# A minibinder for a hemerythrin-like domain-containing protein from fabids

Target sequence: MVAKELGAEVSDSDFLFFHKAIRKELDALHRSAMAFATGKRTDIRPLLERYHFLRSIYKHHSNAEDEVIFPALDIRVKNVAQTYSLEHKGETNLFDHLFELLNSNAKDDESFLRELASCTGALQTSVSQHMAKEEEQLMT

Starting minibinder: DRDRDRDRARRKLARIARKLLRDLASFLGIDKSDFELDEDNLPPDFEAFLYRLSGTGTDKAESAAEFFRSLYAYFEAVEKILEEQ

Computed backbone of the complex, before any changes:
């Protein structure tokens, strides 16, 4: 077992801990966007680094769900698993929109800053609600 | 056959776990050549790496440590789901 081979004590083998880490990172991304949007930070590079980290982590997590977890559960809740995979596509669209914002040369800095704060907030809400549904339907 | 299906799923999971660990290293700016990940196992030297991270106190190091800690729970949960097939 992978956890045992790493020499770590795992007192709770619940999938929920990974979702907790994603929630914390969503909050960190939103806080970083707000710091940039309010002028507390002028360098966008830390925000880009945090975006790329979260995007990659979440993409790989979603792939694990789509390719391994949901197929393993599909015999009991087929329509529910299909619905969650569709929500992953919607989340990808939000991440793509945020990527476009972060790489744009916006003409109006005020409009860019508002969209940045709004988009990171929308991403946080959408992913958190999605994970909460998974936790209630698939893990209990 | 179910045993082959479970083995295939475990190999997919191991590859995804390797990508997650690469994400952690990339986020921290750590040279990926400094730890090579076995496709089937996570080496004990990665635990020493995480121990050093816990001592830095940076926001990025805290995020990475939380994801690493959660990887054990993640693998355990997925293994339970696979065992129930």
């Amino acid at each position: 077992m992978v956890a045992k081979e790493l020499g770590a004590e795992v007192s709770d083998s619940d999938f929920l801990f990974f979702h907790k880490a994603i929630r914390k990172e969503l909050d960190a991304l939103h806080r970083s966007a707000m710091a940039f949007a309010t002028g507390k930070r002028t360098d966008i590079r830390p925000l880009l680094e945090r975006y790329h980290f979260l995007r990659s982590i979440y993409k790989h997590h979603s792939n694990a769900e789509d390719e391994v977890i949901f197929p393993a559960l599909d015999i009991r809740v087929k329509n529910v698993a299909q619905t969650y995979s569709l929500e992953h596509k919607g989340e990808t669209n939000l991440f793509d929109h945020l990527f476009e914002l972060l790489n744009s040369n916006a003409k109006d800095d005020e409009s860019f800053l508002r969209e940045l704060a709004s988009c990171t907030g929308a991403l946080q809400t959408s992913v958190s609600q999605h994970m909460a549904k998974e936790e209630e339907q698939l893990m209990t | 056959d179910r045993d082959r299906d479970r083995d295939r799923a475990r190999r997919k999971l191991a590859r995804i776990a390797r990508k997650l660990l690469r994400d952690l290293a990339s986020f921290l700016g750590i040279d990926k050549s400094d730890f090579e990940l076995d496709e089937d196992n996570l080496p004990p030297d990665f635990e020493a790496f995480l121990y050093r991270l816990s001592g830095t106190g940076t926001d990025k190091a805290e995020s990475a440590a939380e994801f690493f800690r959660s990887l054990y729970a993640y693998f355990e949960a997925v293994e339970k789901i696979l065992e129930e097939q």

All structures, and every verdict on whether binding rose, fell or held steady, were computed rather than measured.

## Contacts around target F18 and H60

The first variant combined D5F and S70A and came out ahead of the starting design in the prediction. In binder helix 1, D5 had made no lasting contact, whereas F5 lay against target P71 and A72. In helix 3, A70 kept the serine's contacts with target F17 and F18, without a hydroxyl beside those rings. Both substitutions plausibly suited nonpolar surfaces, though their effects were not separated. This became the working design.

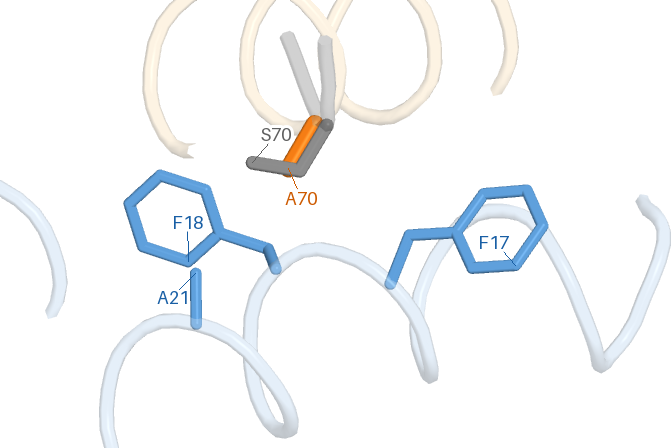
S70A beside target F17, F18 and A21, with the old side chain in gray, the new one in orange and target residues in blue. Dashes in these pictures mark polar contacts in a single prediction; the text counts only contacts that most of the models share.

With I16L, F27L, L71M and Y74T together, the prediction put the variant far behind the working design. Binder L16 lost the isoleucine's contact with target H60, and T74 no longer reached target H61. L27 stayed on target F53 and added E49 and H52, while M71 leaned more fully on target F18. The binder also shifted, and its D23 lost a hydrogen bond to target S56. No single substitution could be blamed, and none was kept.

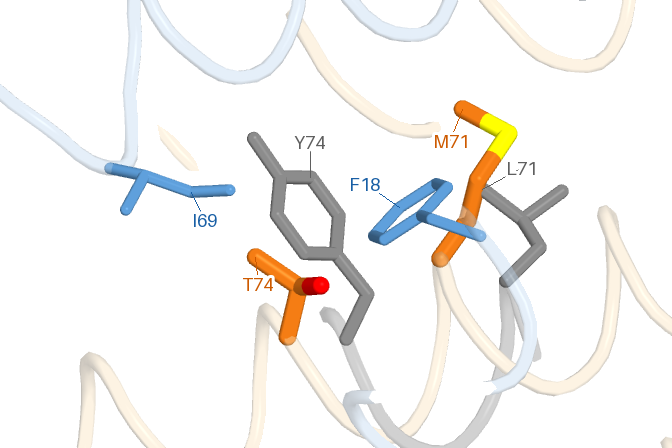
Y74T and L71M near target F18 and I69, with the old binder superimposed on the new pose.

A70Y alone fell behind in the prediction. The tyrosine touched the same target residues as the alanine, F17 and F18, so its bulk brought no new partner, and binder D23 lost contact with target I57. A small side chain probably let helix 3 sit more comfortably against these rings, and A70 stayed.

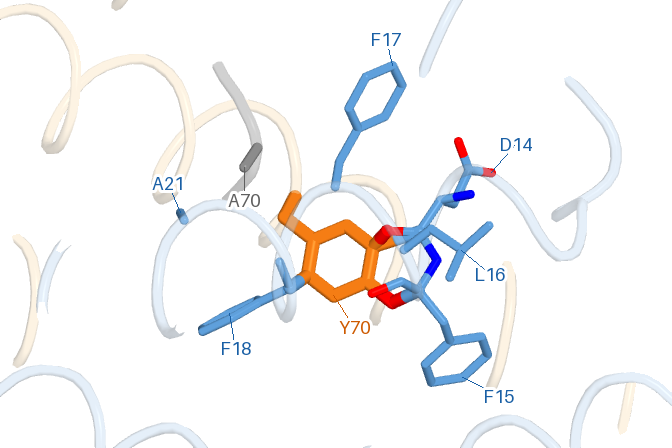
A70Y among target D14, F15, F17, F18 and A21.

The prediction also placed I16V behind the working design. Binder I16 had spanned target H60, N63 and A64, but valine, one carbon shorter, reached only A64. That carbon apparently helped fill the space between the two proteins, and isoleucine was retained.

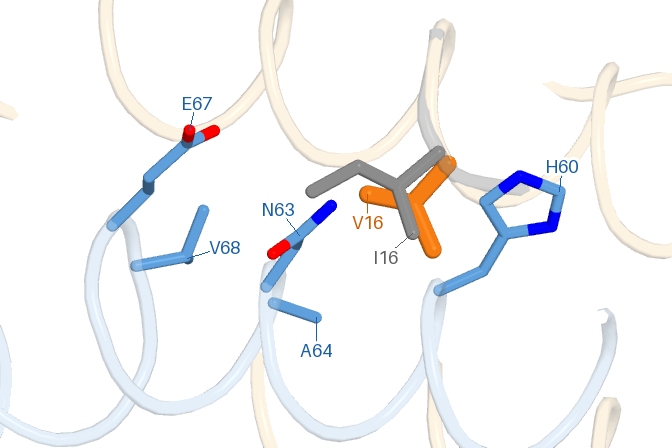
I16V facing target H60, N63 and A64.

A variant carrying I16E, D23E, D59E and I81A finished far behind in the prediction. Binder E16 hydrogen-bonded to target H60 but left A64. E23 formed hydrogen bonds to target S56 and H60 while giving up the aspartate's contacts with F53 and I57. E59 preserved the salt bridge to target R50, and A81 left target A72 and L73 for L6 as the binder moved. The added hydrogen bonds may have been poor compensation for lost nonpolar packing, and the set was discarded.

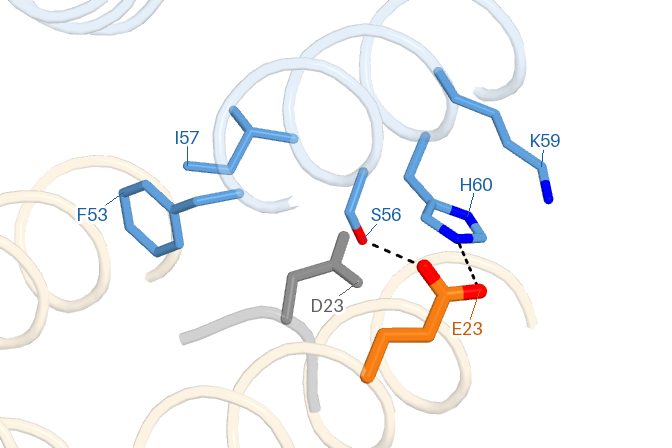
D23E near target F53, S56, I57 and H60.

## The patch at target F53 and I57

L24M came out behind in the prediction. Methionine rested on target F53, as leucine had, but the neighboring binder D23 lost contact with target I57. The longer, more flexible side chain may have fitted less neatly, although the contacts offered little explanation.

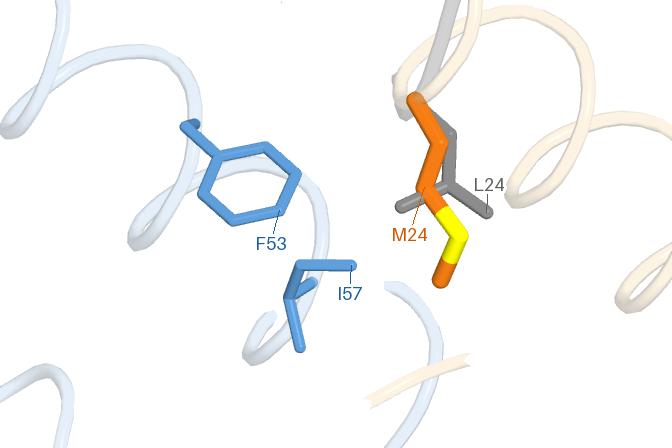
L24M next to target F53 and I57.

At the same binder position, L24I was about level with the working design in the prediction. Isoleucine only grazed target F53 and I57, in place of leucine's firmer contact with F53. Either branched side chain seemed acceptable here, and L24 remained.

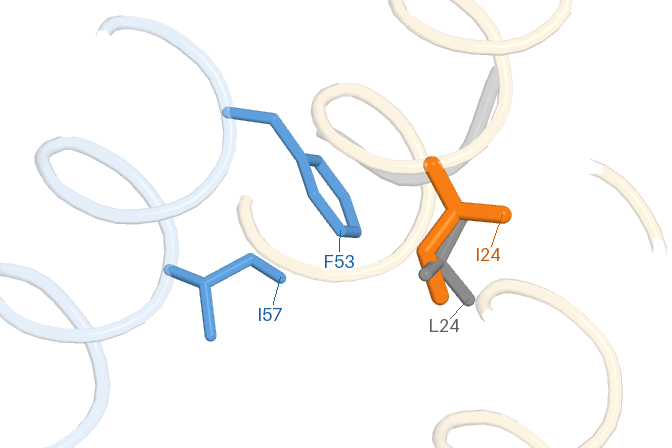
L24I next to target F53 and I57.

## Helix 3 and the margins of the interface

Y74L moved ahead in the prediction and became the working design. Binder Y74 had touched target F18, H61 and I69 and hydrogen-bonded to H61. Leucine gave up F18 and H61, kept I69 and gained target F15, while binder F5 slipped off target P71. The hydrogen bond was therefore dispensable. A medium-sized nonpolar side chain seemed to suit this largely hydrophobic site better than a long ring with a polar tip.

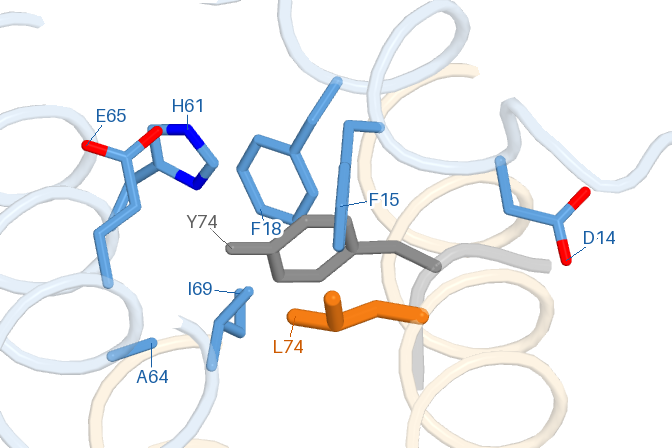
Y74L among target F15, F18, H61 and I69.

E47H left the predicted binding essentially unchanged. Neither side chain at this position in binder helix 2 made a persistent contact with the target, which probably explained the indifference. It was not carried forward.

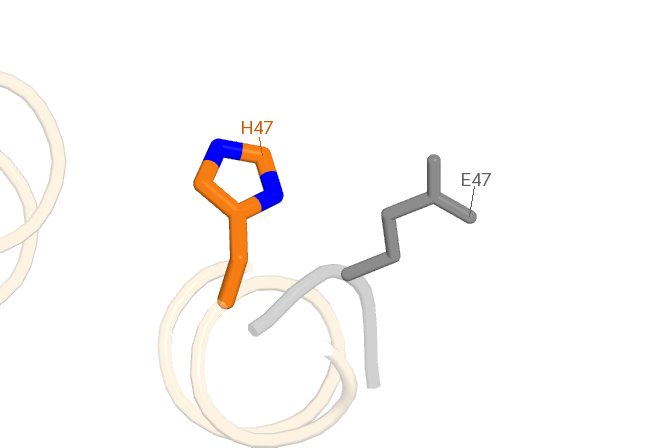
E47H, with the old binder superimposed on the new pose and no target residue near enough to draw.

Combining I16F, A70W, A73S and I81W left the variant far behind in the prediction. Binder F16 traded target H60 for E67. W70 left target F17 and spread across F15, F18, H61 and I69. S73 hydrogen-bonded to target D14 but lost F17, and W81 left target A72 and L73, merely brushing R76. The binder settled differently, with its L20 coming off target F18 and its D23 off target I57. The large rings probably crowded the interface, in keeping with A70Y, and the working design stood.

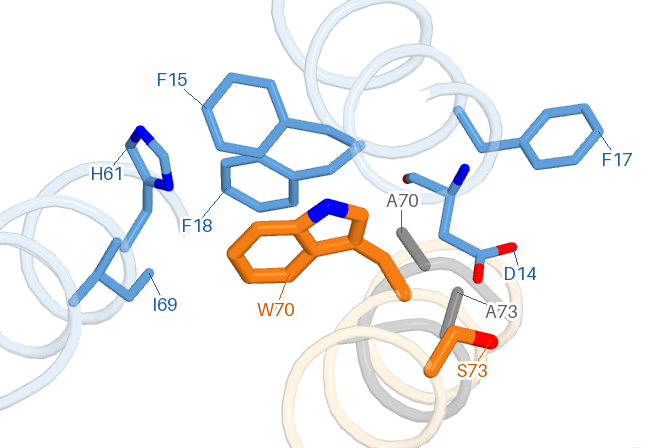
A70W and A73S near target D14, F15, F17, F18, H61 and I69.

The variant with I16V, K19Q, Y72W and A77V trailed the working design in the prediction. Binder V16 touched target H60 and A64 but missed N63, and Q19 lay against target H60 as the lysine had. W72 lost the tyrosine's faint contacts with target A3 and L6, whereas V77 extended from target D14 to V10 and F15 as well. I16V had been unfavorable alone and might have accounted for the result, leaving the other substitutions unresolved. None was adopted.

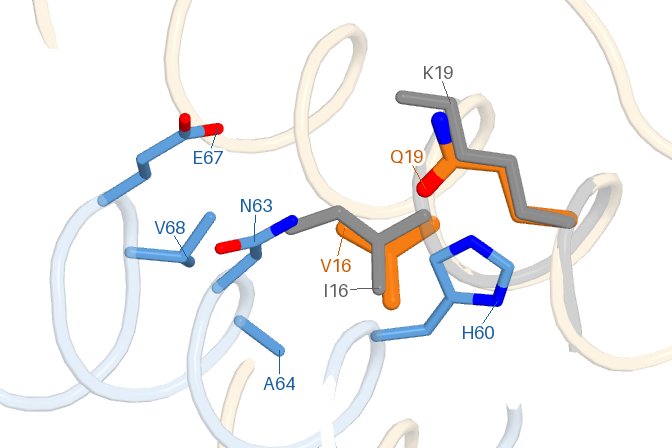
I16V and K19Q near target H60, N63 and A64.

E66R, L71M, K80R and I81L, all in binder helix 3, together came out ahead in the prediction. K80 had lacked a regular partner, but R80 lay against target V10 and hydrogen-bonded to its backbone, a contact suited to arginine's reach and its many donors. R66 still touched target K24, although the glutamate's salt bridge to it and contact with target A21 were gone. M71 only skimmed target F18 and L81 covered target A72 and L73, much like their predecessors. Binder F5 also regained target P71. The contact with the V10 loop was a plausible source of the gain, but it was not tested alone. All four entered the working design.

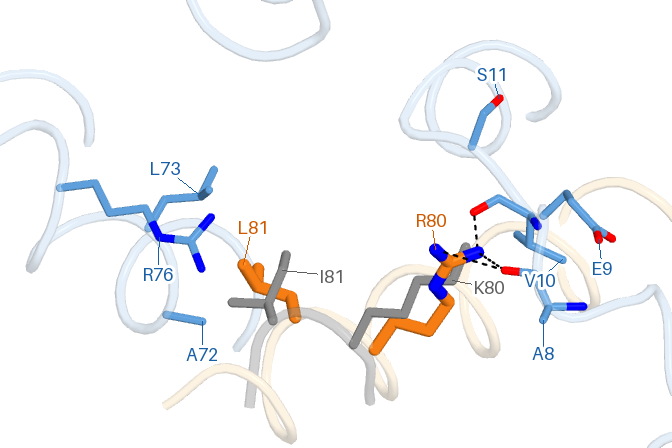
I81L and K80R near target V10, A72, L73 and R76.

## Target E49, H60 and the interface periphery

Pairing K60R with A64G put the variant far behind in the prediction. Binder R60 kept the lysine's salt bridge to target E49 and also pressed against target F53. Binder G64 came within light contact of target F53 and I57, which the alanine had not regularly touched. The binder repositioned, its L20 losing target F18 and I57 and its D23 losing I57. The bulkier arginine could have displaced it, or glycine could have loosened helix 3. Both were dropped.

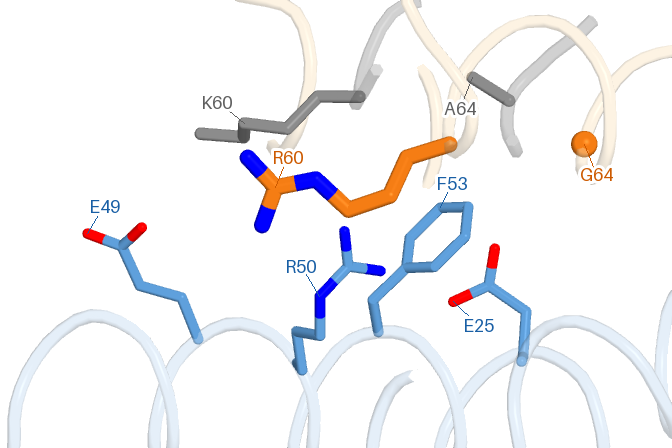
K60R and A64G near target E25, E49, R50 and F53.

D1S finished roughly even in the prediction. The binder's first residue had no consistent target contact as either aspartate or serine, so removing its charge apparently mattered little. D1 was left in place.

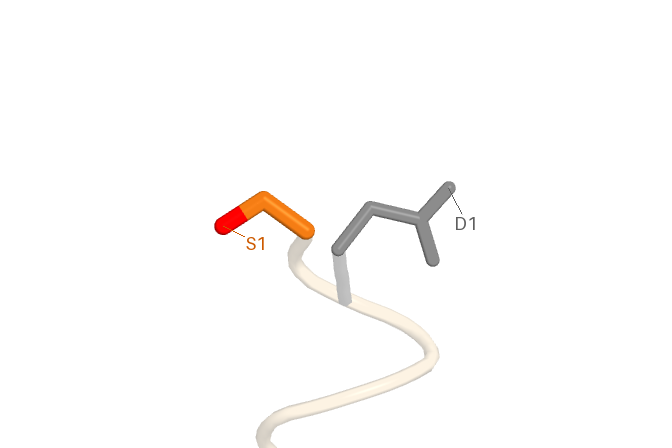
D1S, with no target residue near enough to draw.

For K19S with K60R, the predicted binding lagged far behind the working design. Binder S19 replaced the lysine's packing against target H60 with a hydrogen bond, while binder D23 lost its own hydrogen bond to that histidine. Binder R60 again bridged to target E49 and touched F53. Its presence in both this variant and the one with A64G cast suspicion on it, though it was never isolated. Both lysines were kept.

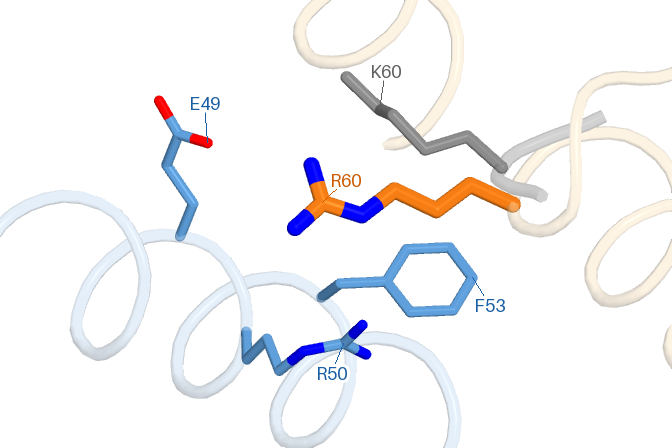
K60R beside target E49, R50 and F53, with the old binder superimposed on the new pose.

R66Y, M71L, A77S and V78L together came out far behind in the prediction. Binder Y66 left target K24 for L6, and S77 lost target F15, keeping only a slight contact with D14. L71 sat more firmly on target F18, and L78 added target V68 to its contact with I69. Elsewhere, binder A73 came off target F17, R80 stopped resting against target V10, and D23 lost target I57. Putting a hydroxyl beside F15 and disturbing these contacts may have outweighed the additions. The set was not kept.

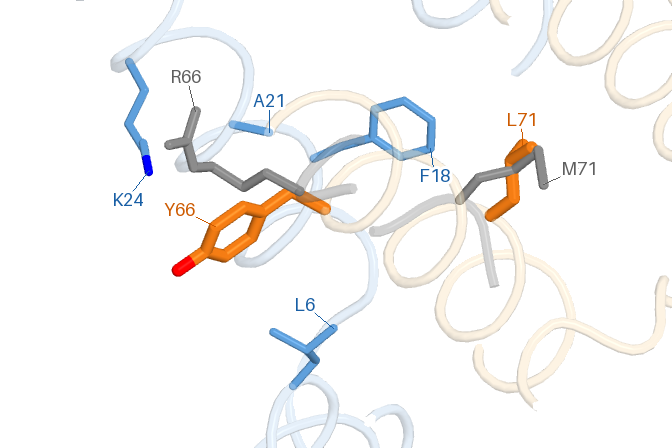
R66Y and M71L near target L6, F18, A21 and K24.

## The interface as a whole

The best design carried D5F, E66R, S70A, L71M, Y74L, K80R and I81L. It came out far ahead of the start in the prediction, and its interface was modelled with confidence.

Final minibinder: DRDRFRDRARRKLARIARKLLRDLASFLGIDKSDFELDEDNLPPDFEAFLYRLSGTGTDKAESAARFFRAMYALFEAVERLLEEQ

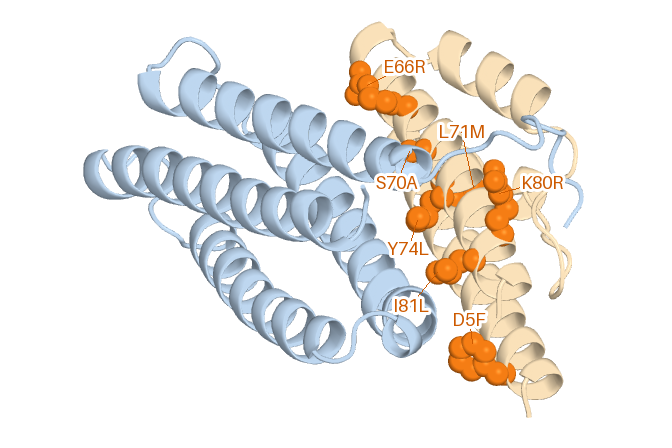
The final complex, with the target in pale blue, the binder in pale orange and side chains that differ from the start as orange spheres.

The predictions favored a closely fitted nonpolar core. Binder F67, which was never varied, lay among target F18, A21, I22, E25, F53 and I57, with binder L20 also covering F18 and I57. Around it, the preferred binder residues were isoleucine at 16 against target H60, N63 and A64, leucine or isoleucine at 24 by target F53, a small alanine at 70 against target F17 and F18, and leucine at 74 by target F15. Binder F5 and L81 covered the target's P71, A72 and L73 patch, though neither was tested alone.

Polar contacts bordered this core. Binder D23 hydrogen-bonded to target S56 and H60, S63 to target E25 and R50, and R80 to the backbone of target V10. Salt bridges joined binder R15, D59, K60 and E84 to target E67, R50, E49 and R76, respectively. Binder positions 1 and 47 tolerated the changes tried.

The predictions argued against valine at binder position 16, methionine at 24 and large rings at 70. On the weaker evidence of combined substitutions, they also disfavored arginine at 60 and exchanging nonpolar packing for extra hydrogen bonds.